The starting design was a 64-residue minibinder that lay against a SnoaL-like domain-containing protein from Pseudomonadota, meeting it with a loop and two helices.

Target sequence: MPRFARLFDSAEDIVEAFREALKLRDADGALRLWLDEDSITCVLPDGQRLIGHEQLRQAFLQLLEEQPVLVDAIETSSHASMAVSIFDVTEALRFGGDRVEADLYVHTTYVLMQNHEGWRLAHIHCSPANAVQVAAVAAAPGQALH

Starting binder: MLSREELQEELLKIISFLKENFPDYFGPGTLDRFREKVKNGDMDPGVVSTIFYFYRTMMRVAQQ

In silico complex, binder last:
Amino acid sequence: MPRFARLFDSAEDIVEAFREALKLRDADGALRLWLDEDSITCVLPDGQRLIGHEQLRQAFLQLLEEQPVLVDAIETSSHASMAVSIFDVTEALRFGGDRVEADLYVHTTYVLMQNHEGWRLAHIHCSPANAVQVAAVAAAPGQALH
Amino acid sequence: MLSREELQEELLKIISFLKENFPDYFGPGTLDRFREKVKNGDMDPGVVSTIFYFYRTMMRVAQQ
Repeated sequence: MPRFARLFDSAEDIVEAFREALKLRDADGALRLWLDEDSITCVLPDGQRLIGHEQLRQAFLQLLEEQPVLVDAIETSSHASMAVSIFDVTEALRFGGDRVEADLYVHTTYVLMQNHEGWRLAHIHCSPANAVQVAAVAAAPGQALH
Repeated sequence: MLSREELQEELLKIISFLKENFPDYFGPGTLDRFREKVKNGDMDPGVVSTIFYFYRTMMRVAQQ
């Protein structure tokens, strides 16, 4: 069971909890890590653009209905200012598998905001990534300029 | 409304299309693994939904 976000969790802890919720097929747990605002948005790898809690809930339920999704960070760049944290992550996805090899690669931007309850997700944007380009990033972290 | 055999044929066509047109977007062996599953009749809803998800994702790539 993924945990609820705590006031003292870091922004990075919230992203890790979100990945854990996907691994555990816990759509409600994944959604609880988001701001309690209608303006939250998510763009999935297939291009679906989701706005607000109900769309996110239905999409997470559908995504996780048949299998878990395992998400591994390959390379992360972070930026923070006051109450906003941004993670630009190259990620490997595995669908329902117990294998260690990735099925698909994505570039994901996580945007988090800090409020009186702690850090919460405001936006996630996923785009498909070329595996050759991902291999180049893994070999020279922080030097890819594409 | 597809029969099991019609679904199997469609999934194999999709996997072949992905392998021919988007080989560099998948992990090594992924598309072959899904092809083997479909050929062996291992077509549970997770396998089916994942293959269609791969297809939709690559259609997004093709639009760029």

The binder's loop at positions 24 to 27 made backbone hydrogen bonds with target Ala131 and Asp103, and helix 2 sat beside target Arg99 and Asp103. Helix 3 ran from the target's Glu66, past its Phe95, to its Asp46 and Pro128. All structures and outcomes here came from computational prediction, and none from an assay. Each step altered the parent, the best design up to that point.

The first step was Tyr25→Thr, at a loop residue that rested against target Ala129 and Asn130. The modelled interface deteriorated sharply. The binder could no longer be placed reliably, which suggested that the tyrosine ring helped to seat the loop.

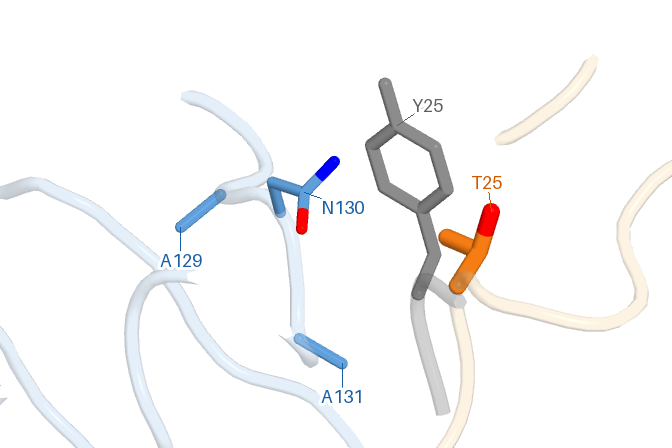
Tyr25→Thr beside target Ala129, Asn130 and Ala131, with the old side chain gray, the new one orange and target residues blue. Dashes in these pictures mark polar contacts in a single prediction; the text goes by what most predictions agree on, which may be fewer bonds.

Gly27→Pro replaced a loop glycine whose backbone hydrogen-bonded to that of target Asp103. The modelled interface held about level, and the parent was kept. Proline, which has no amide hydrogen, lost that bond but touched target Ala102, Asp103 and Tyr105, perhaps an even trade.

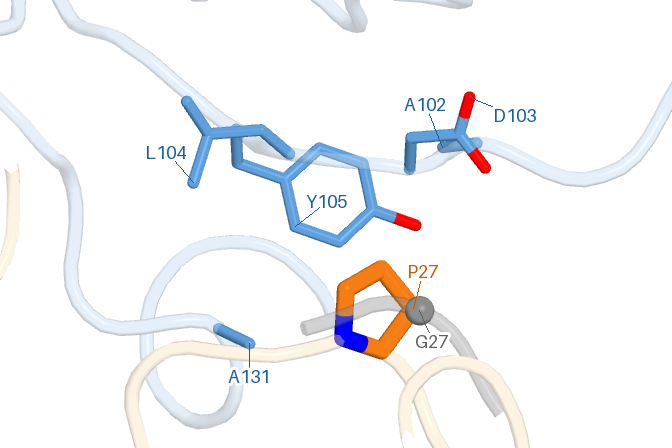
Gly27→Pro near target Ala102, Asp103 and Tyr105.

Next came Asp24→Val + Phe34→Trp. Binder Asp24 bonded to the backbone of target Ala131 and touched Val132, while Phe34 in helix 2 had no steady partner. Together the substitutions made the modelled interface deteriorate. Val24 kept the backbone bond and Trp34 gained a hydrogen bond to target Asp103, but binder Thr30 lost its own bond to that residue. The blame could not be assigned to either substitution.

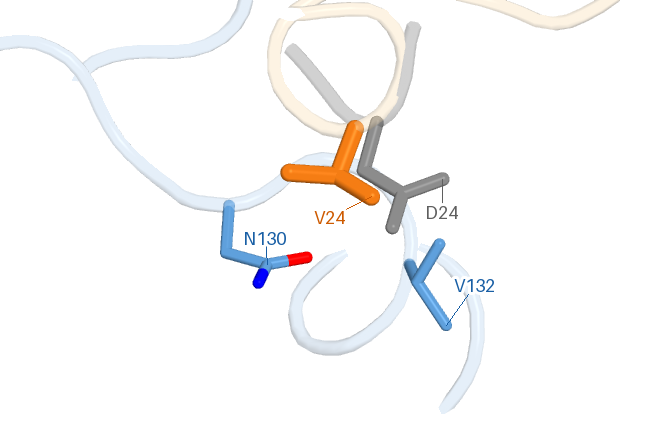
Asp24→Val with target Asn130 and Val132.

Gly46→Thr added a side chain where helix 3 only grazed target Glu66 and Gln67. The modelled interface deteriorated. Threonine bonded to the Glu66 backbone and leaned on Gln67, while the binder's Pro45 lost touch with Glu66. The branched side chain may have nudged this part of the helix away.

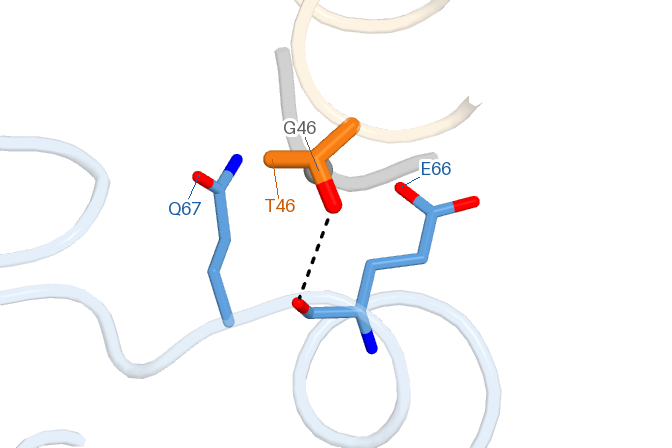
Gly46→Thr beside target Glu66 and Gln67.

Arg56→His changed a helix 3 residue that formed a salt bridge with target Asp46. The result was a poorer modelled interface. Histidine, shorter and mostly uncharged, scarcely reached the aspartate, so the missing charge pair was the likely cause.

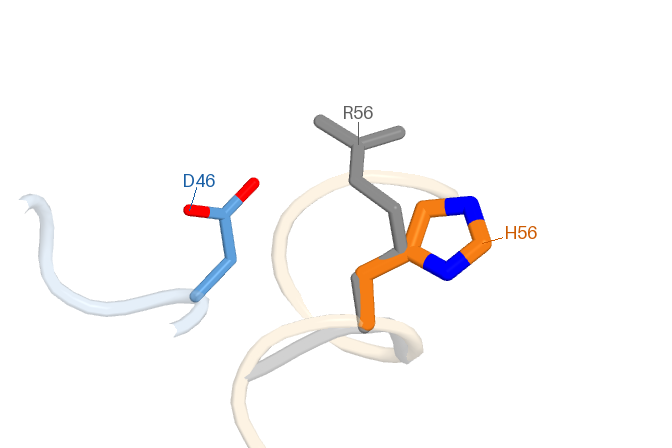
Arg56→His opposite target Asp46.

Arg33→Tyr concerned a helix 2 arginine that paired with target Asp103 and also lay against the positive target Arg99. The modelled interface improved, and this design became the parent. Tyrosine hydrogen-bonded to target Asp98 and Arg99 and still rested on the latter. Relief from charge repulsion, along with the new bonds, probably outweighed the lost salt bridge.

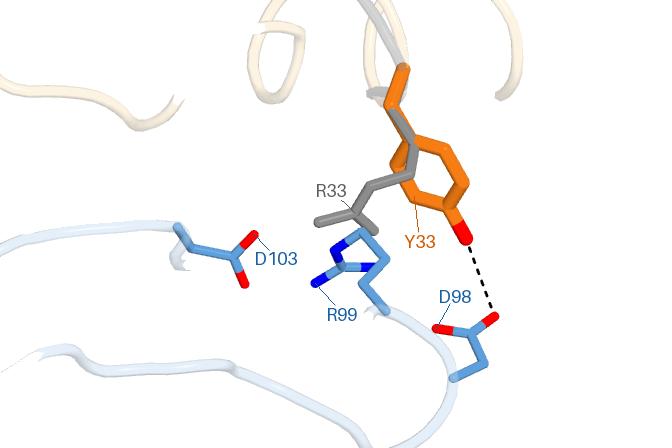
Arg33→Tyr among target Asp98, Arg99 and Asp103.

In helix 3, Ser49→Lys replaced a serine that hydrogen-bonded to target Gln67. This step improved the modelled interface, so Lys49 joined Tyr33 in the parent. Lysine reached the backbone of target Gln62 and formed a salt bridge with Glu65, while binder Thr50 took up a bond to Gln67. A long, positive side chain appeared to suit this acidic stretch.

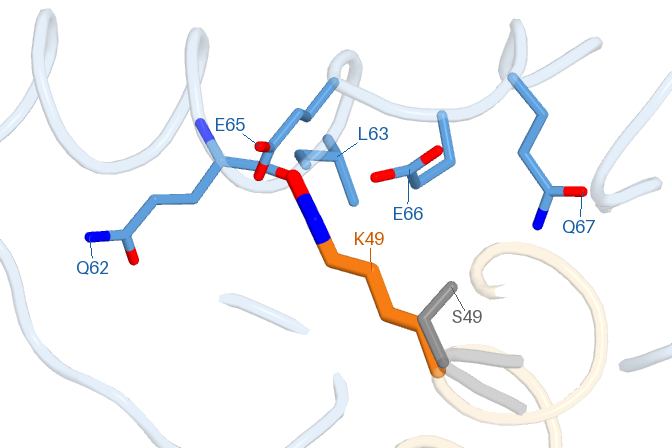
Ser49→Lys with target Gln62, Glu65, Glu66 and Gln67.

Arg60→Glu reversed a charge late in helix 3. The arginine hydrogen-bonded to the target's His125 and to the backbones of its Leu44, Pro45 and Cys126, and lay against its Asp46, Gly47, Ser127 and Pro128. With glutamate the modelled interface deteriorated. Only the contacts with Asp46 and Gly47 survived, presumably because a carboxylate cannot donate hydrogen bonds to backbone carbonyls as arginine can.

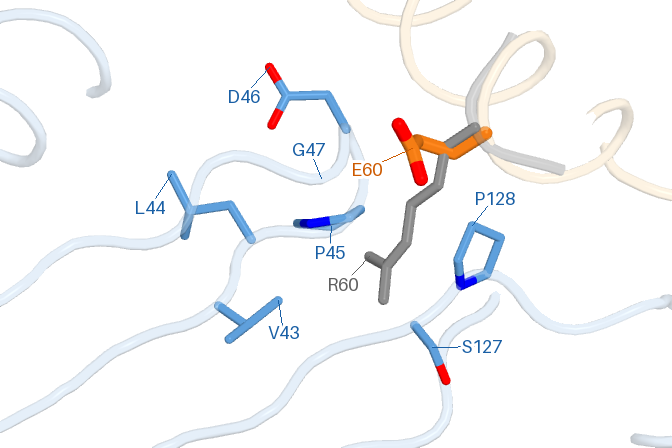
Arg60→Glu between target residues Val43 to Gly47 and Ser127 to Pro128.

Gly27→Pro was then tried on the parent carrying Tyr33 and Lys49, where the glycine still bonded to the backbone of target Asp103. This time the modelled interface deteriorated. Proline again exchanged that bond for contact with target Ala102, Asp103 and Tyr105, so its contacts did not explain the different outcome.

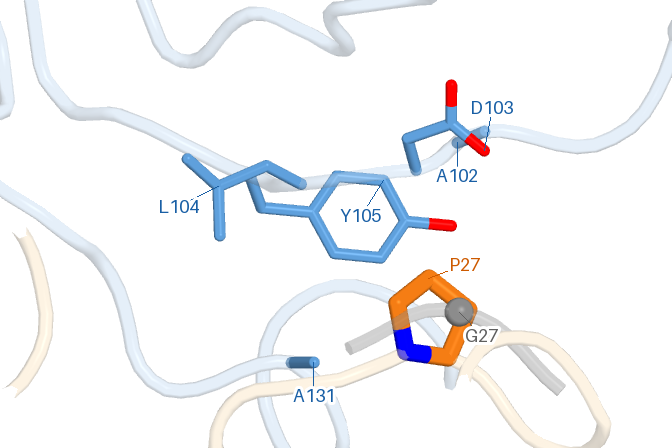
Gly27→Pro alongside target Ala102, Asp103, Leu104 and Tyr105.

Tyr53→Phe removed the hydroxyl from a helix 3 ring that sat on target Pro45, Asp46 and Phe95. Little changed in the quality of the modelled interface, and the parent stayed. Phenylalanine kept the same partners, implying that the ring did most of the work.

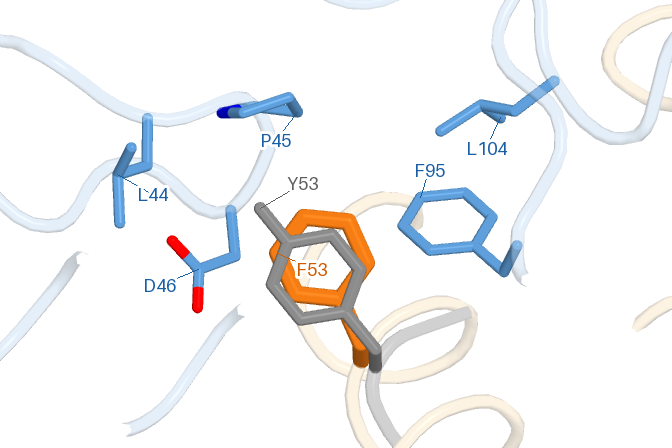
Tyr53→Phe against target Pro45, Asp46 and Phe95.

The following step was Phe34→Arg + Tyr53→Phe. In the parent, Phe34 touched target Arg99, and Tyr53 still sat on target Pro45, Asp46 and Phe95. The modelled interface improved, and both substitutions were carried forward. Arg34, although close to target Arg99, formed a salt bridge with Asp103 and bonded to the Phe95 backbone. Binder Phe53 also reached target Leu104, and binder Lys37 paired with target Asp98. Since Tyr53→Phe alone had been neutral, the gain probably depended on Arg34, either by itself or together with Phe53.

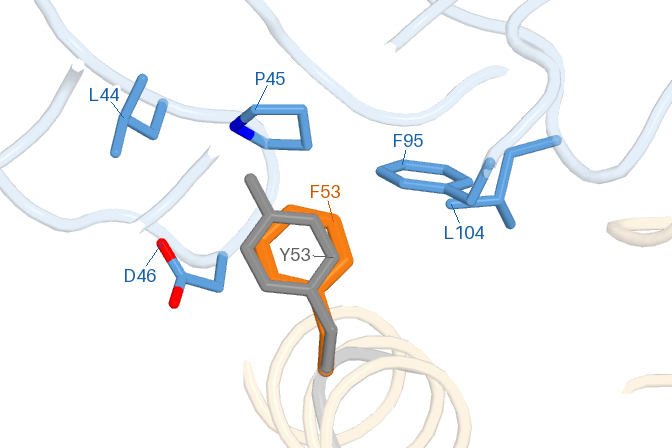
Tyr53→Phe, one of the paired substitutions, with target Pro45, Asp46, Phe95 and Leu104.

Thr30→Trp enlarged a helix 2 residue that touched and hydrogen-bonded to target Asp103. A deterioration of the modelled interface followed. Tryptophan still bonded to Asp103 and also met target Arg99, but binder Arg34 lost its salt bridge and its backbone bond. The bulky indole seemed to have displaced that neighbour.

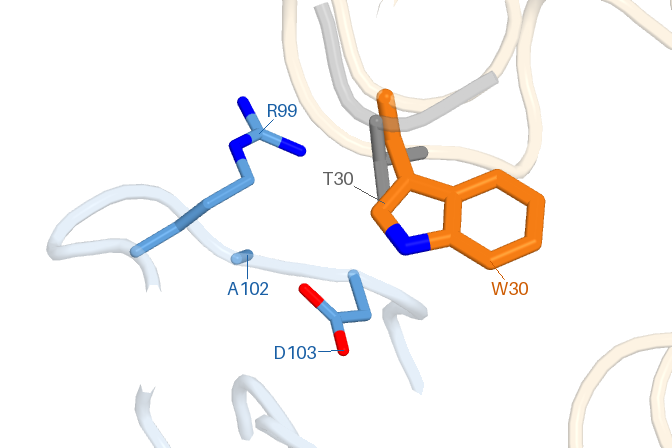
Thr30→Trp near target Arg99, Ala102 and Asp103.

Tyr25→Trp put a larger ring where the loop lay on target Ala129 and Asn130. The modelled interface deteriorated severely, leaving no trustworthy placement from which to read contacts. As threonine had fared similarly, the site probably required something close to tyrosine's size and shape.

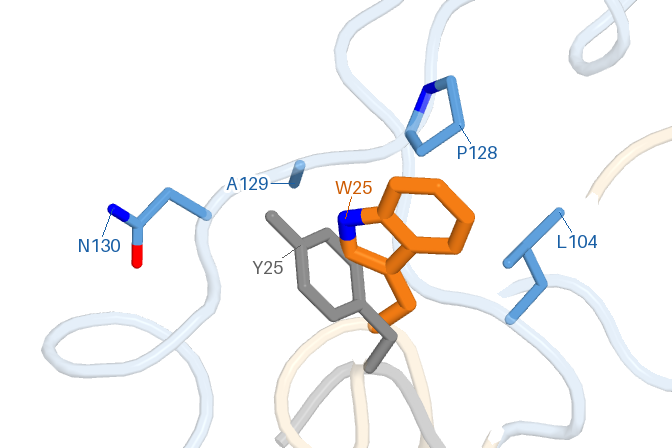
Tyr25→Trp with target Leu104, Pro128, Ala129 and Asn130.

Thr57→Ser trimmed a methyl group from a helix 3 residue touching target Pro45 and Pro128. The modelled interface was about as good as before, and the parent was retained. Serine gave up both prolines but bonded to the backbone of target Asp46, while binder Met58 met Pro128, which may have compensated.

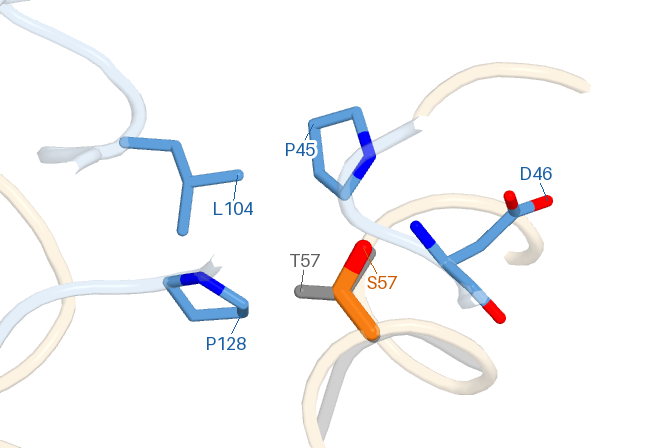
Thr57→Ser beside target Pro45, Asp46 and Pro128.

Thr57→Ile made the same residue, next to those two target prolines, larger and nonpolar. The modelled interface neither improved nor deteriorated appreciably, so threonine stayed. Isoleucine kept both proline contacts and added target Asp46. The position appeared tolerant of modest changes in size and polarity.

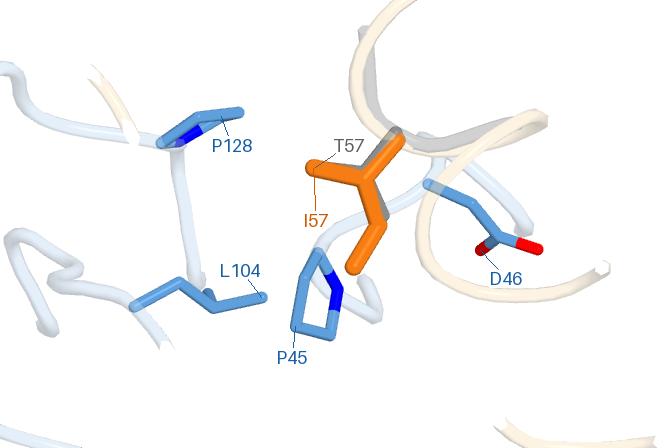
Thr57→Ile beside target Pro45, Asp46 and Pro128.

Gly27→Ser placed a small polar side chain on the loop residue that paired with the backbone of target Asp103. The modelled interface deteriorated. Serine preserved that bond, added one to the backbone of target Ala102 and touched Tyr105, but binder Pro28 lost its backbone bond to target Arg99. The loop may have preferred a conformation that glycine adopts more easily, at least in the later parents.

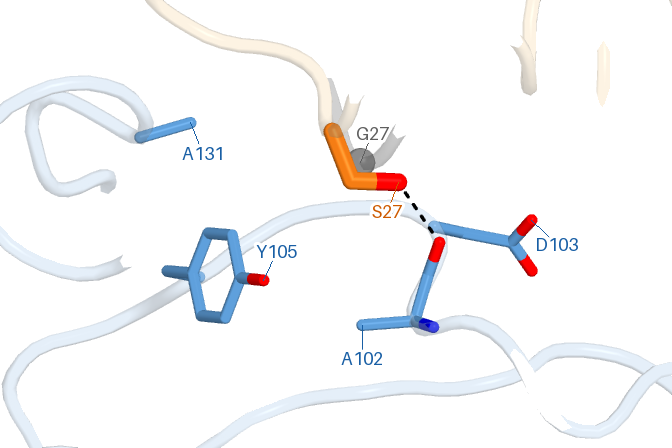
Gly27→Ser near target Ala102, Asp103 and Tyr105.

The best design overall carried Arg33→Tyr + Phe34→Arg + Ser49→Lys + Tyr53→Phe. Its interface was predicted with confidence and was greatly improved over that of the starting design.

Final binder: MLSREELQEELLKIISFLKENFPDYFGPGTLDYRREKVKNGDMDPGVVKTIFFFYRTMMRVAQQ

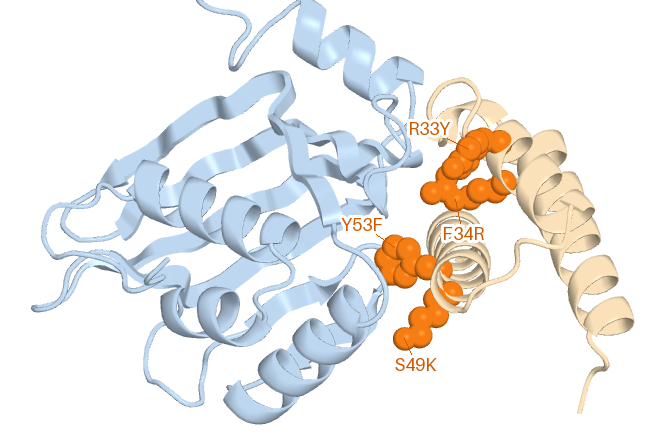
The final complex, with the target pale blue, the binder pale orange and the side chains that differ from the start as orange spheres.

The predictions favored a binder whose loop kept Tyr25 against target Ala129 and Asn130, and Gly27 against the backbone of target Asp103. In helix 2 they favored a compact Thr30 and a positive Arg34 at target Asp103, with an uncharged Tyr33 beside target Asp98 and Arg99. Helix 3 did best with an aromatic ring at position 53 on target Pro45 and Phe95, and with long, positive side chains: Lys49 for target Glu65 and Glu66, Arg56 for target Asp46, and Arg60 for the target backbone at Leu44, Pro45 and Cys126. Binder position 57 accepted serine, threonine or isoleucine. The predictions disfavored a much smaller or larger residue at binder position 25, replacement of Gly27 in the improved designs, added bulk at positions 30 and 46, and loss of the arginine at 56 or 60.